Mutating an antibody Fv against a Burkholderiales transcriptional regulator

The target is a transcriptional regulator from Burkholderiales, possibly a single domain of it: MNEHPVEKAAALLGGYKALADRLGVSKSAVHQWKAEGRQVPPEHCPEIERLTLGAVRCEELNDKVDWAFVRRAGGQIPPCDEESVGGVPSPPK

The starting Fv, numbered sequentially along each chain (H: marks heavy residues and L: light, while target residues have no prefix): VH: QVQLKQSGAELMKPGASVKISCKATGYIFSFFPMEWVKQRPGHGLEWIGEILTSTGKTNYNEKFKGKATLTADTSSNTAYMQLSSLTSEDSAVYYCARLPGLYEGDEFVIALDFWGQGTSVTVSS VL: DIQLTQSPASLSASVGETVTITCRASGNVLGLLAWYQQKQGKSPQLLVYNANRLADGVPSRFSGSGSGTQYSLKINSLQPEDFGNYYCQHLLTPPLTFGGGTKLELK

The two are predicted to dock like this:
């Protein structure tokens, strides 16, 4: 039976309040990430992966970011062209 | 590629405050915490604290609570440390450093992988 | 808070020797221990992460080992560029404390 990745992260860190406190967000925000159609915001995914020592991966938390690209670059932004300034990379179609 | 560029050396009077900047380039600033480290001559490295650049949440070494204040500005990709009520004990080199969590494949890195060049603060006696 | 006791505080060795630096934690750090090298007037540089993984570009004569509360950095066949200061750091939970350092000097 597959556990929601946010639920897994909370359990590993000692509950939803513990996870929320570590991230600097509200407990209700963490609960809302589990709602249908919702995902963890990209900026929280790397921290959740770090806090869980890799047990919960960014790819499980959010599927709108090209995490493979981010990982290849060591979290680096790809070389900038004039059109793409400061953006979060998206996965290939 | 990843570069952390710190503001220049500061010569300060006792009782003053100073704000050190750390500008990050070459990575997604909000994805990684920024750590701050103090080094006095002959005293090695001391962890001051960290800021989660995504939310502004801070964790301080108790020794530095009330002395150091960490902030981050995601619009300029810059982290800041303010030191208040300066004394000669605050004369040191201060570093910012990145705490990663994302690497290729199954690689999982927890360490300070990129460091700023350091900012020397000298408090006159 | 977890404290790191690094030993020895200083060490003299000759080029070609093998040396070992130790880092003892006051509590289990779960292998979340890094080693840094710092040369005079420079920023620290990552050598080892996760207790035993070499950072990119670090020569294979360096190796890290340990688990729980006991960790070591070993430098085989010392080279002239290896002299300097070495620090361990745990990264389990804040405060992310450093060891006291080891100064490695040419004998």
């Amino acid at each position: 039976m597959n556990e929601h990745p946010v639920e897994k992260a909370a359990a590993l860190l000692g509950g939803y309040k513990a996870l929320a406190d570590r991230l600097g967000v509200s407990k209700s925000a963490v609960h809302q990430w589990k709602a249908e159609g919702r995902q963890v915001p990209p900026e929280h995914c790397p921290e959740i992966e770090r806090l869980t020592l890799g047990a919960v991966r960014c790819e499980e938390l959010n599927d709108k970011v090209d995490w493979a690209f981010v990982r290849r670059a060591g979290g680096q932004i790809p070389p900038c062209d004039e059109e793409s300034v400061g953006g979060v990379p998206s996965p290939p179609k | 590629q990843v570069q952390l560029k710190q503001s220049g050396a500061e010569l300060m009077k006792p009782g003053a405050s100073v704000k050190i900047s750390c500008k990050a380039t070459g990575y997604i600033f909000s994805f990684f915490p920024m750590e701050w480290v103090k080094q006095r001559p002959g005293h090695g490295l001391e962890w001051i604290g960290e800021i989660l650049t995504s939310t502004g949440k801070t964790n301080y070494n108790e020794k530095f609570k009330g002395k150091a204040t960490l902030t981050a500005d995601t619009s300029s990709n810059t982290a800041y440390m303010q030191l208040s009520s300066l004394t000669s004990e605050d004369s040191a080199v201060y570093y910012c450093a990145r705490l990663p969590g994302l690497y290729e494949g199954d690689e999982f890195v927890i360490a300070l992988d990129f460091w700023g060049q350091g900012t020397s603060v000298t408090v006159s006696s | 808070d977890i404290q790191l006791t690094q030993s020895p505080a200083s060490l003299s060795a000759s080029v070609g020797e093998t040396v070992t630096i130790t880092c003892r934690a006051s509590g289990n750090v779960l292998g979340l221990l890094a080693w840094y090298q710092q040369k005079q007037g420079k920023s620290p540089q990552l050598l080892v992460y996760n207790a035993n993984r070499l950072a990119d570009g670090v020569p294979s004569r360096f190796s890290g080992s340990g688990s729980g509360t006991q960790y070591s950095l070993k430098i085989n066949s010392l080279q002239p560029e290896d002299f300097g200061n070495y620090y361990c750091q745990h990264l389990l939970t804040p405060p992310l404390t450093f060891g006291g350092g080891t100064k490695l000097e040419l004998k």

Every structure and binding verdict here comes from computation, not experiment.

Problem. With the starting Fv as the baseline, what does H:F32H in CDR-H1 do?

Solution. It is predicted to weaken binding greatly. H:F32 lies against G75 in a target loop, whereas the histidine mutant cannot be placed on the target with confidence. Glycine leaves its backbone exposed, and a nonpolar ring may cover it better than a smaller, polar one.

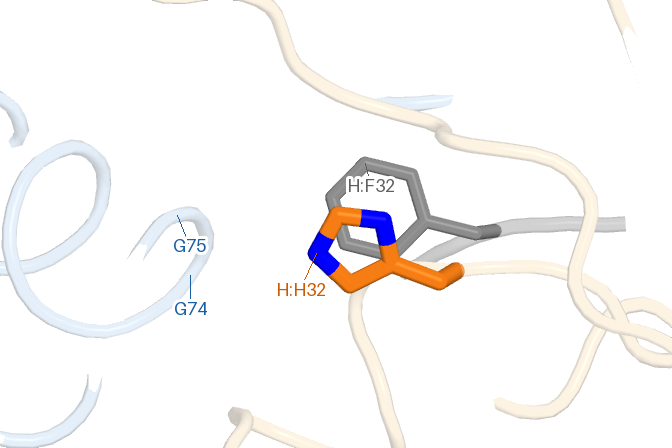
H:F32H beside target G74 and G75, with the old side chain gray, the new one orange and target residues blue. These views use one predicted model apiece and draw its polar contacts as dashes; a bond that most other predictions lack is treated as absent in the text.

Problem. How does H:L102Y in CDR-H3 fare?

Solution. Predicted affinity falls sharply. The leucine nestles against P46, W67 and R71 in the target's helices, but tyrosine retains only R71. H:Y103 picks up contacts with E49, G54 and R57, while H:E104 loses its hold on R71 and R72. The larger ring probably fits poorly and rearranges the loop.

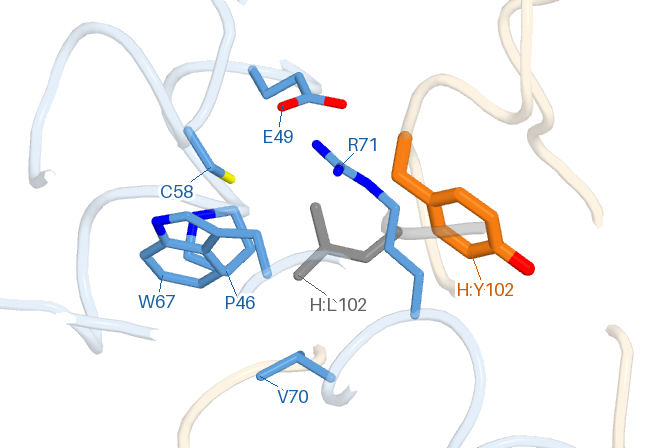
H:L102Y with target P46, E49, W67 and R71.

Problem. What follows from H:Y27S in CDR-H1?

Solution. The mutation is predicted to diminish binding severely. The tyrosine only grazes G75, Q76 and I77, and serine only grazes G74. Yet the Fv moves, losing the backbone hydrogen bond from H:G26 to I77, the H:V2 contact with Q76 and the H:T55 hydrogen bond to L23. The ring may matter mainly as a support for its own loop.

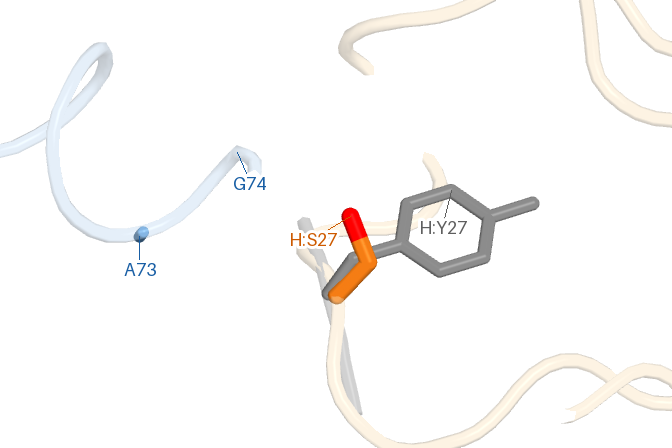
H:Y27S near target A73 and G74, with the old binder laid onto the new pose.

Problem. What happens with H:F31L, also in CDR-H1?

Solution. Predicted affinity decreases steeply. Phenylalanine spans P42, E43, P46, W67 and V70, of which leucine reaches just V70. H:E104 also loses its backbone bond to R71, and H:F108 its contact with R50. This largely nonpolar patch seems to need a broad ring as well as hydrophobicity.

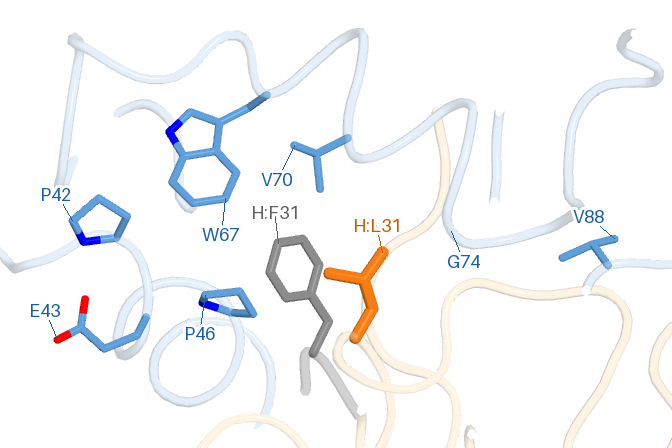
H:F31L among target P42, E43, P46, W67 and V70.

Problem. What is the effect of H:E104L in CDR-H3?

Solution. Predicted affinity rises, and this mutant becomes the baseline. The glutamate touches R72 and bonds to R71 backbone to backbone, whereas leucine rests against R71, whose long side chain offers nonpolar surface. H:L102 trades P46 and W67 for E49, and new backbone hydrogen bonds link H:G101 to R50 and H:Y103 to E49. The gain may come from this reseating of the loop.

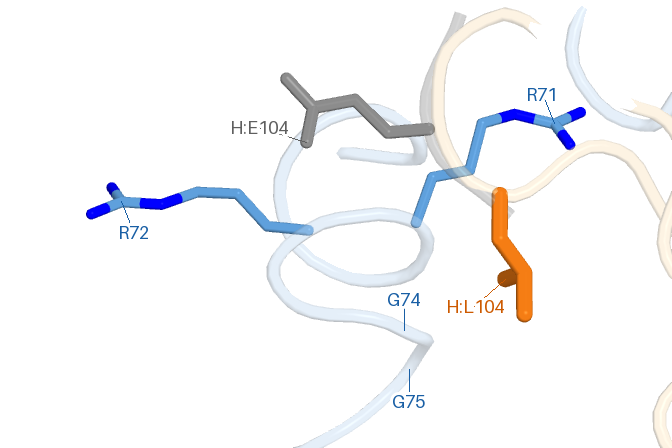
H:E104L with target R71, R72, G74 and G75.

Problem. How does L:L32F in CDR-L1 compare with the baseline?

Solution. It is predicted to weaken binding drastically. L:L32 meets the target's L53 in a leucine-to-leucine contact, and with phenylalanine no reliable binding arrangement emerges. The ring is plausibly too bulky here.

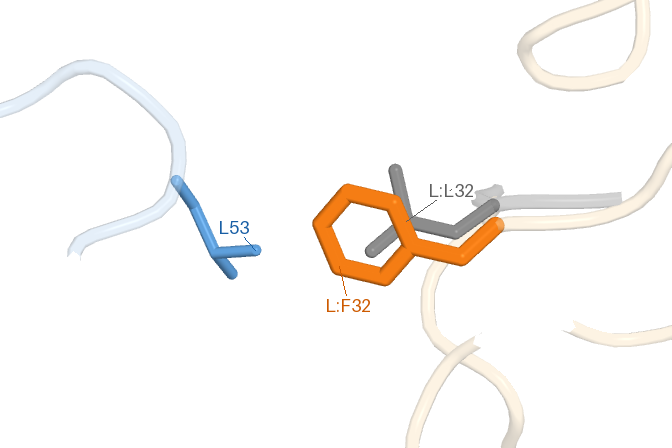
L:L32F near target L53, with the mutant laid onto the earlier design's pose.

Problem. What does H:K57F in CDR-H2 do?

Solution. Predicted affinity stays about level, so the lysine remains. Lysine lies along L23 and G24, and phenylalanine adds R22, while H:S54 gains a hydrogen bond to the E43 backbone. However, H:L52 loses L23, and H:T55 loses both G24 and its bond to L23. Gains and losses appear to cancel.

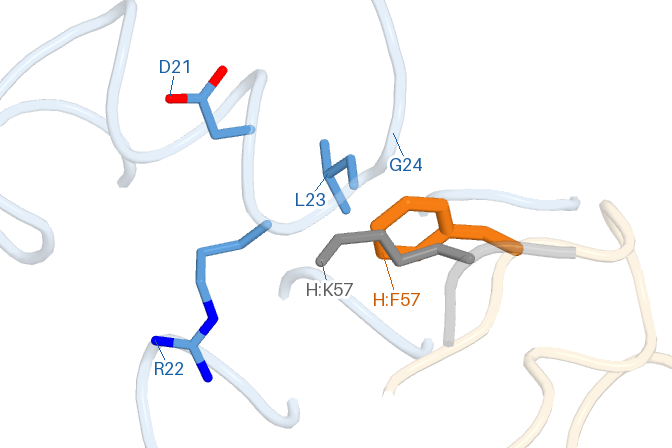
H:K57F with target D21, R22, L23 and G24.

Problem. What comes of H:F108E in CDR-H3?

Solution. Predicted affinity falls a long way. The phenylalanine covers E49, R50, L53 and G54. Glutamate gives up that packing and brings its negative charge close to E49, while H:I110 slips off R50 and L:L32 off L53. Lost nonpolar cover and charge repulsion probably both contribute.

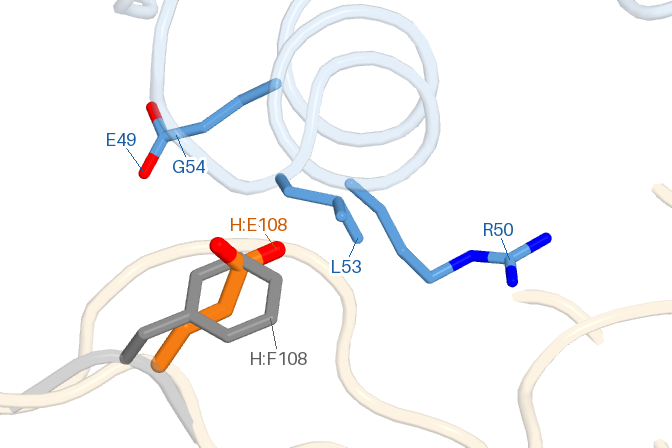
H:F108E with target E49, R50, L53 and G54.

Problem. How do H:G101H and H:F108Y fare together in CDR-H3?

Solution. The pair is predicted to diminish binding markedly. Histidine replaces the glycine's backbone bond to R50 with a bond to the P46 backbone, and touches P46 and R50. Tyrosine keeps R50 but lets go of E49, L53 and G54, and L:L32 also leaves L53. The added bulk may crowd the loop, but neither mutation can be blamed individually.

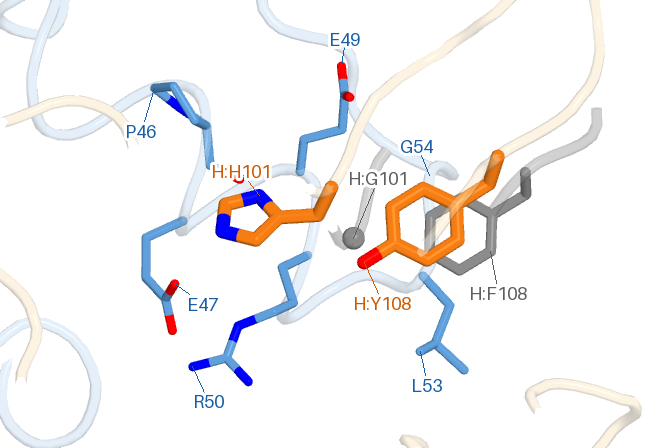
H:F108Y and H:G101H with target P46, E49, R50, L53 and G54.

Problem. What is the result of L:L30K in CDR-L1?

Solution. It is predicted to boost binding and joins H:E104L in the baseline. The leucine merely brushes L53, and lysine has no lasting contact with the target, so the contacts do not explain the gain. A charged side chain may simply suit this peripheral position.

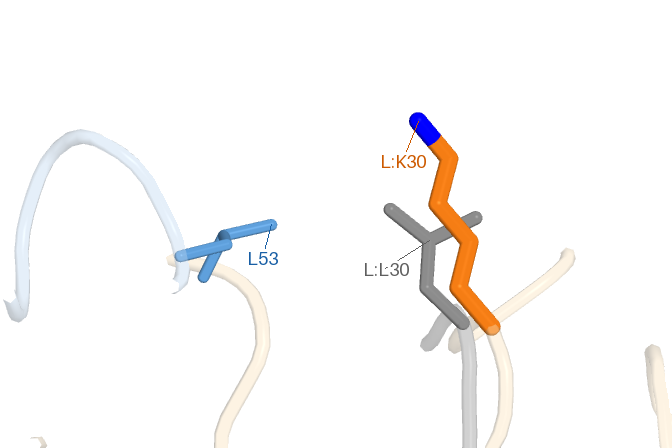
L:L30K near target L53.

Problem. What happens with H:L52I in CDR-H2?

Solution. Predicted affinity is essentially unchanged, and the baseline stands. Leucine touches L23 and E47, isoleucine only E47. As the Fv resettles, H:K57 meets L23 and H:P33 meets R50, which may compensate. Either nonpolar isomer seems acceptable.

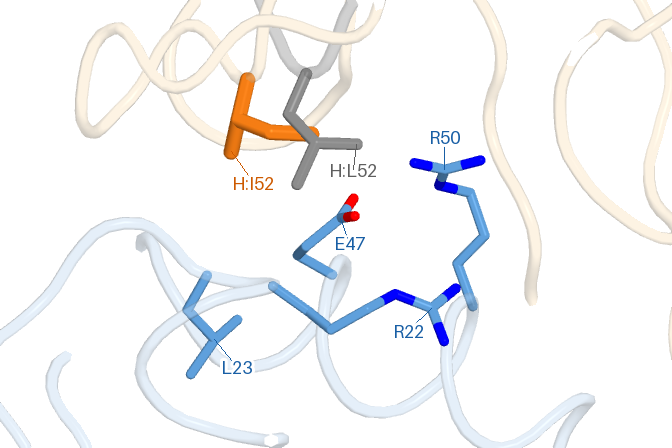
H:L52I with target R22, L23, E47 and R50.

Problem. How does H:T55D in CDR-H2 perform?

Solution. Predicted affinity decreases. Threonine hydrogen-bonds to the L23 backbone and sits against L23 and G24, while aspartate only skims L23 and H44. The Fv repositions, bringing H:E50 near the like-charged E47 and separating H:F31 from E43 and H:L52 from L23. A likely cause is that aspartate, unlike a hydroxyl side chain, cannot donate a hydrogen bond to a backbone carbonyl.

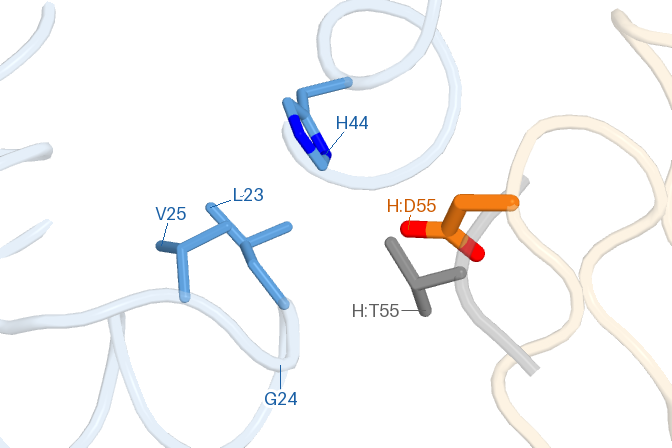
H:T55D with target L23, G24, V25 and H44.

Problem. What do H:R98K in CDR-H3 and L:L32V in CDR-L1 do together?

Solution. They leave predicted affinity much as it was, and neither is kept. Lysine preserves the arginine's hydrogen bond to the G74 backbone. Valine retains only a faint contact with L53, and H:F108 loses R50. Shrinking L:L32 seems easier to accommodate than enlarging it, although the pairing hides each mutation's own effect.

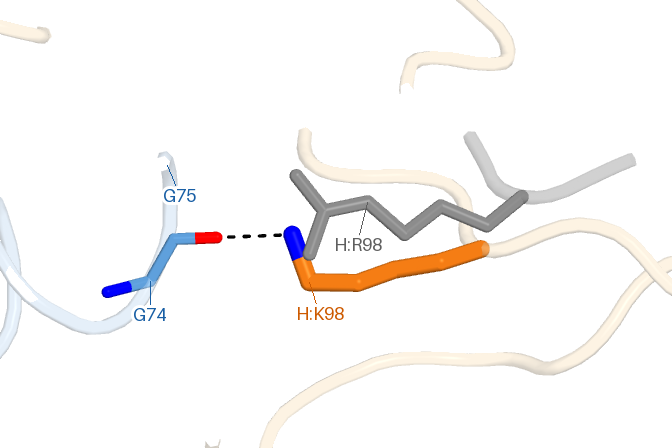
H:R98K beside target G74 and G75.

Problem. What is the effect of H:G105R in CDR-H3?

Solution. Predicted affinity hardly moves, so the glycine stays. Neither residue engages the target consistently, suggesting that the arginine points into solvent.

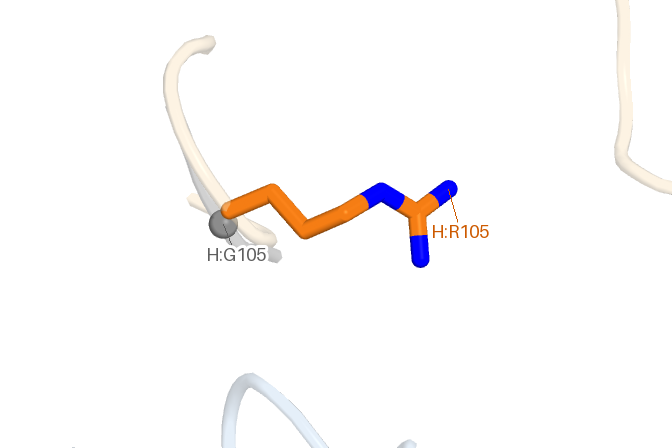
H:G105R, with no target residue close enough to be drawn.

Problem. What does H:Y27E in CDR-H1 do?

Solution. It is predicted to weaken binding. The tyrosine's light touch on G75, Q76 and I77 disappears, and the Fv again changes position. H:F31 loses P42 and E43, H:L52 loses L23, and H:E50 approaches the like-charged E47. As with serine, the effects reach well beyond the mutated site, consistent with a structural role for the ring.

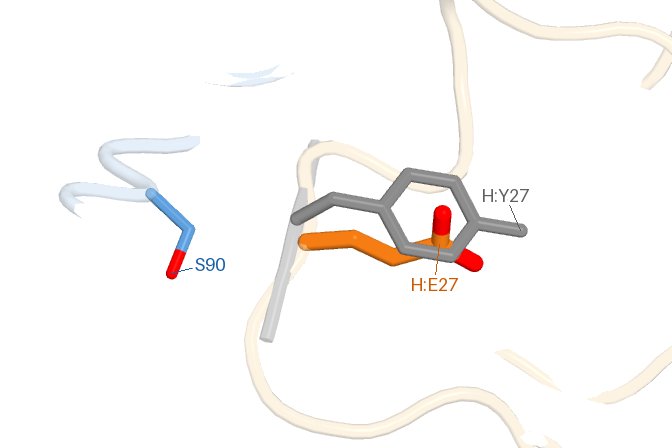
H:Y27E and target S90, with the old binder laid onto the new pose.

Problem. How does H:L52E in CDR-H2 fare?

Solution. Predicted affinity falls. Glutamate forms a salt bridge with R50, but it abandons L23 and sits against the negatively charged E47. The Fv shifts, and H:T55 loses G24 and its bond to L23. Since isoleucine also gives up L23 at no evident cost, the charge is the likelier problem.

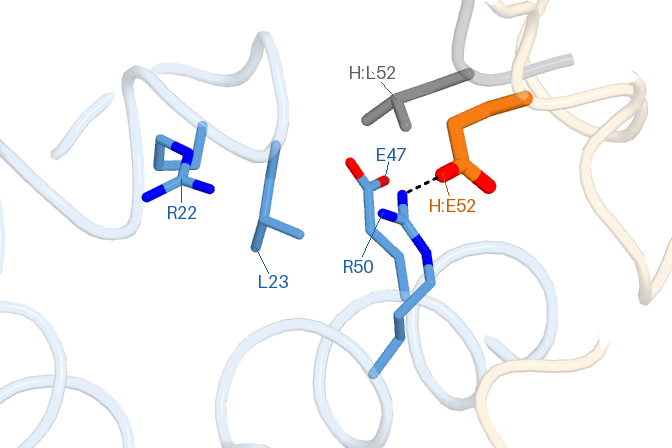
H:L52E with target R22, L23, E47 and R50.

Problem. What follows from combining H:T55S in CDR-H2 with H:A111R in CDR-H3?

Solution. Predicted affinity increases, and both mutations enter the baseline. Serine keeps the hydrogen bond to the L23 backbone and the G24 contact, though it no longer packs against L23. Neither alanine nor arginine at H:111 makes steady contact with the target. H:L102 regains P46, while H:G101 loses its bond to R50, H:F108 loses E49 and L:L32 loses L53. These changes do not clearly explain the gain, and neither mutation can be credited alone.

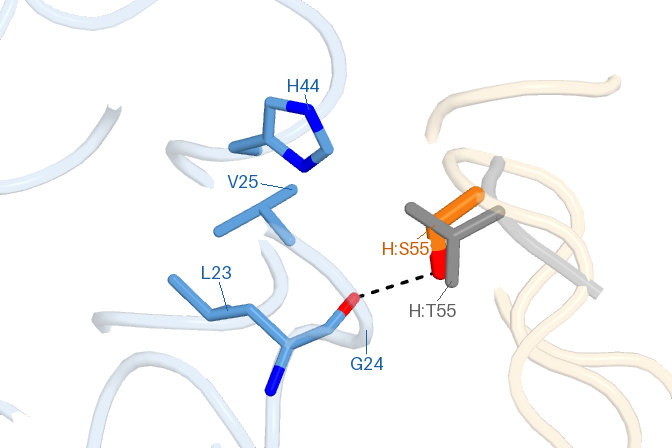
H:T55S with target L23, G24, V25 and H44.

The best design carries H:T55S, H:E104L, H:A111R and L:L30K. It is predicted to bind far more strongly than the starting Fv, with a confidently modelled interface.

Its sequence: VH: QVQLKQSGAELMKPGASVKISCKATGYIFSFFPMEWVKQRPGHGLEWIGEILTSSGKTNYNEKFKGKATLTADTSSNTAYMQLSSLTSEDSAVYYCARLPGLYLGDEFVIRLDFWGQGTSVTVSS VL: DIQLTQSPASLSASVGETVTITCRASGNVKGLLAWYQQKQGKSPQLLVYNANRLADGVPSRFSGSGSGTQYSLKINSLQPEDFGNYYCQHLLTPPLTFGGGTKLELK

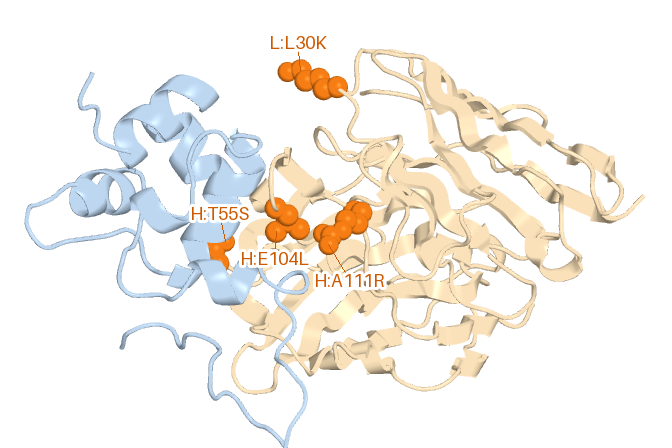
The final complex, with the target pale blue, the binder pale orange and side chains that differ from the start as orange spheres.

Against this target, the predictions favor well-fitted nonpolar side chains from the heavy chain. Phenylalanine suits H:31 over P42, E43, P46, W67 and V70, H:32 against P46 and G75, and H:108 over R50, L53 and G54. Leucine suits H:102 beside P46 and E49 and H:104 against R71, and either leucine or isoleucine serves at H:52. Tyrosine is favored at H:27 despite its slight contact.

The predictions also favor keeping hydrogen bonds to the target's backbone, with a small hydroxyl side chain at H:55 for L23 and arginine, or perhaps lysine, at H:98 for G74. H:57 and H:105 tolerate the changes tried, and lysine is preferred at L:30 for reasons the contacts leave open.

They disfavor acidic residues at H:52, H:55 and H:108, along a surface that already carries E43, E47 and E49, even when a salt bridge to R50 results. They likewise argue against larger rings at H:102 and L:32, enlarging H:101 and H:108 together, and shrinking the aromatic side chains of CDR-H1.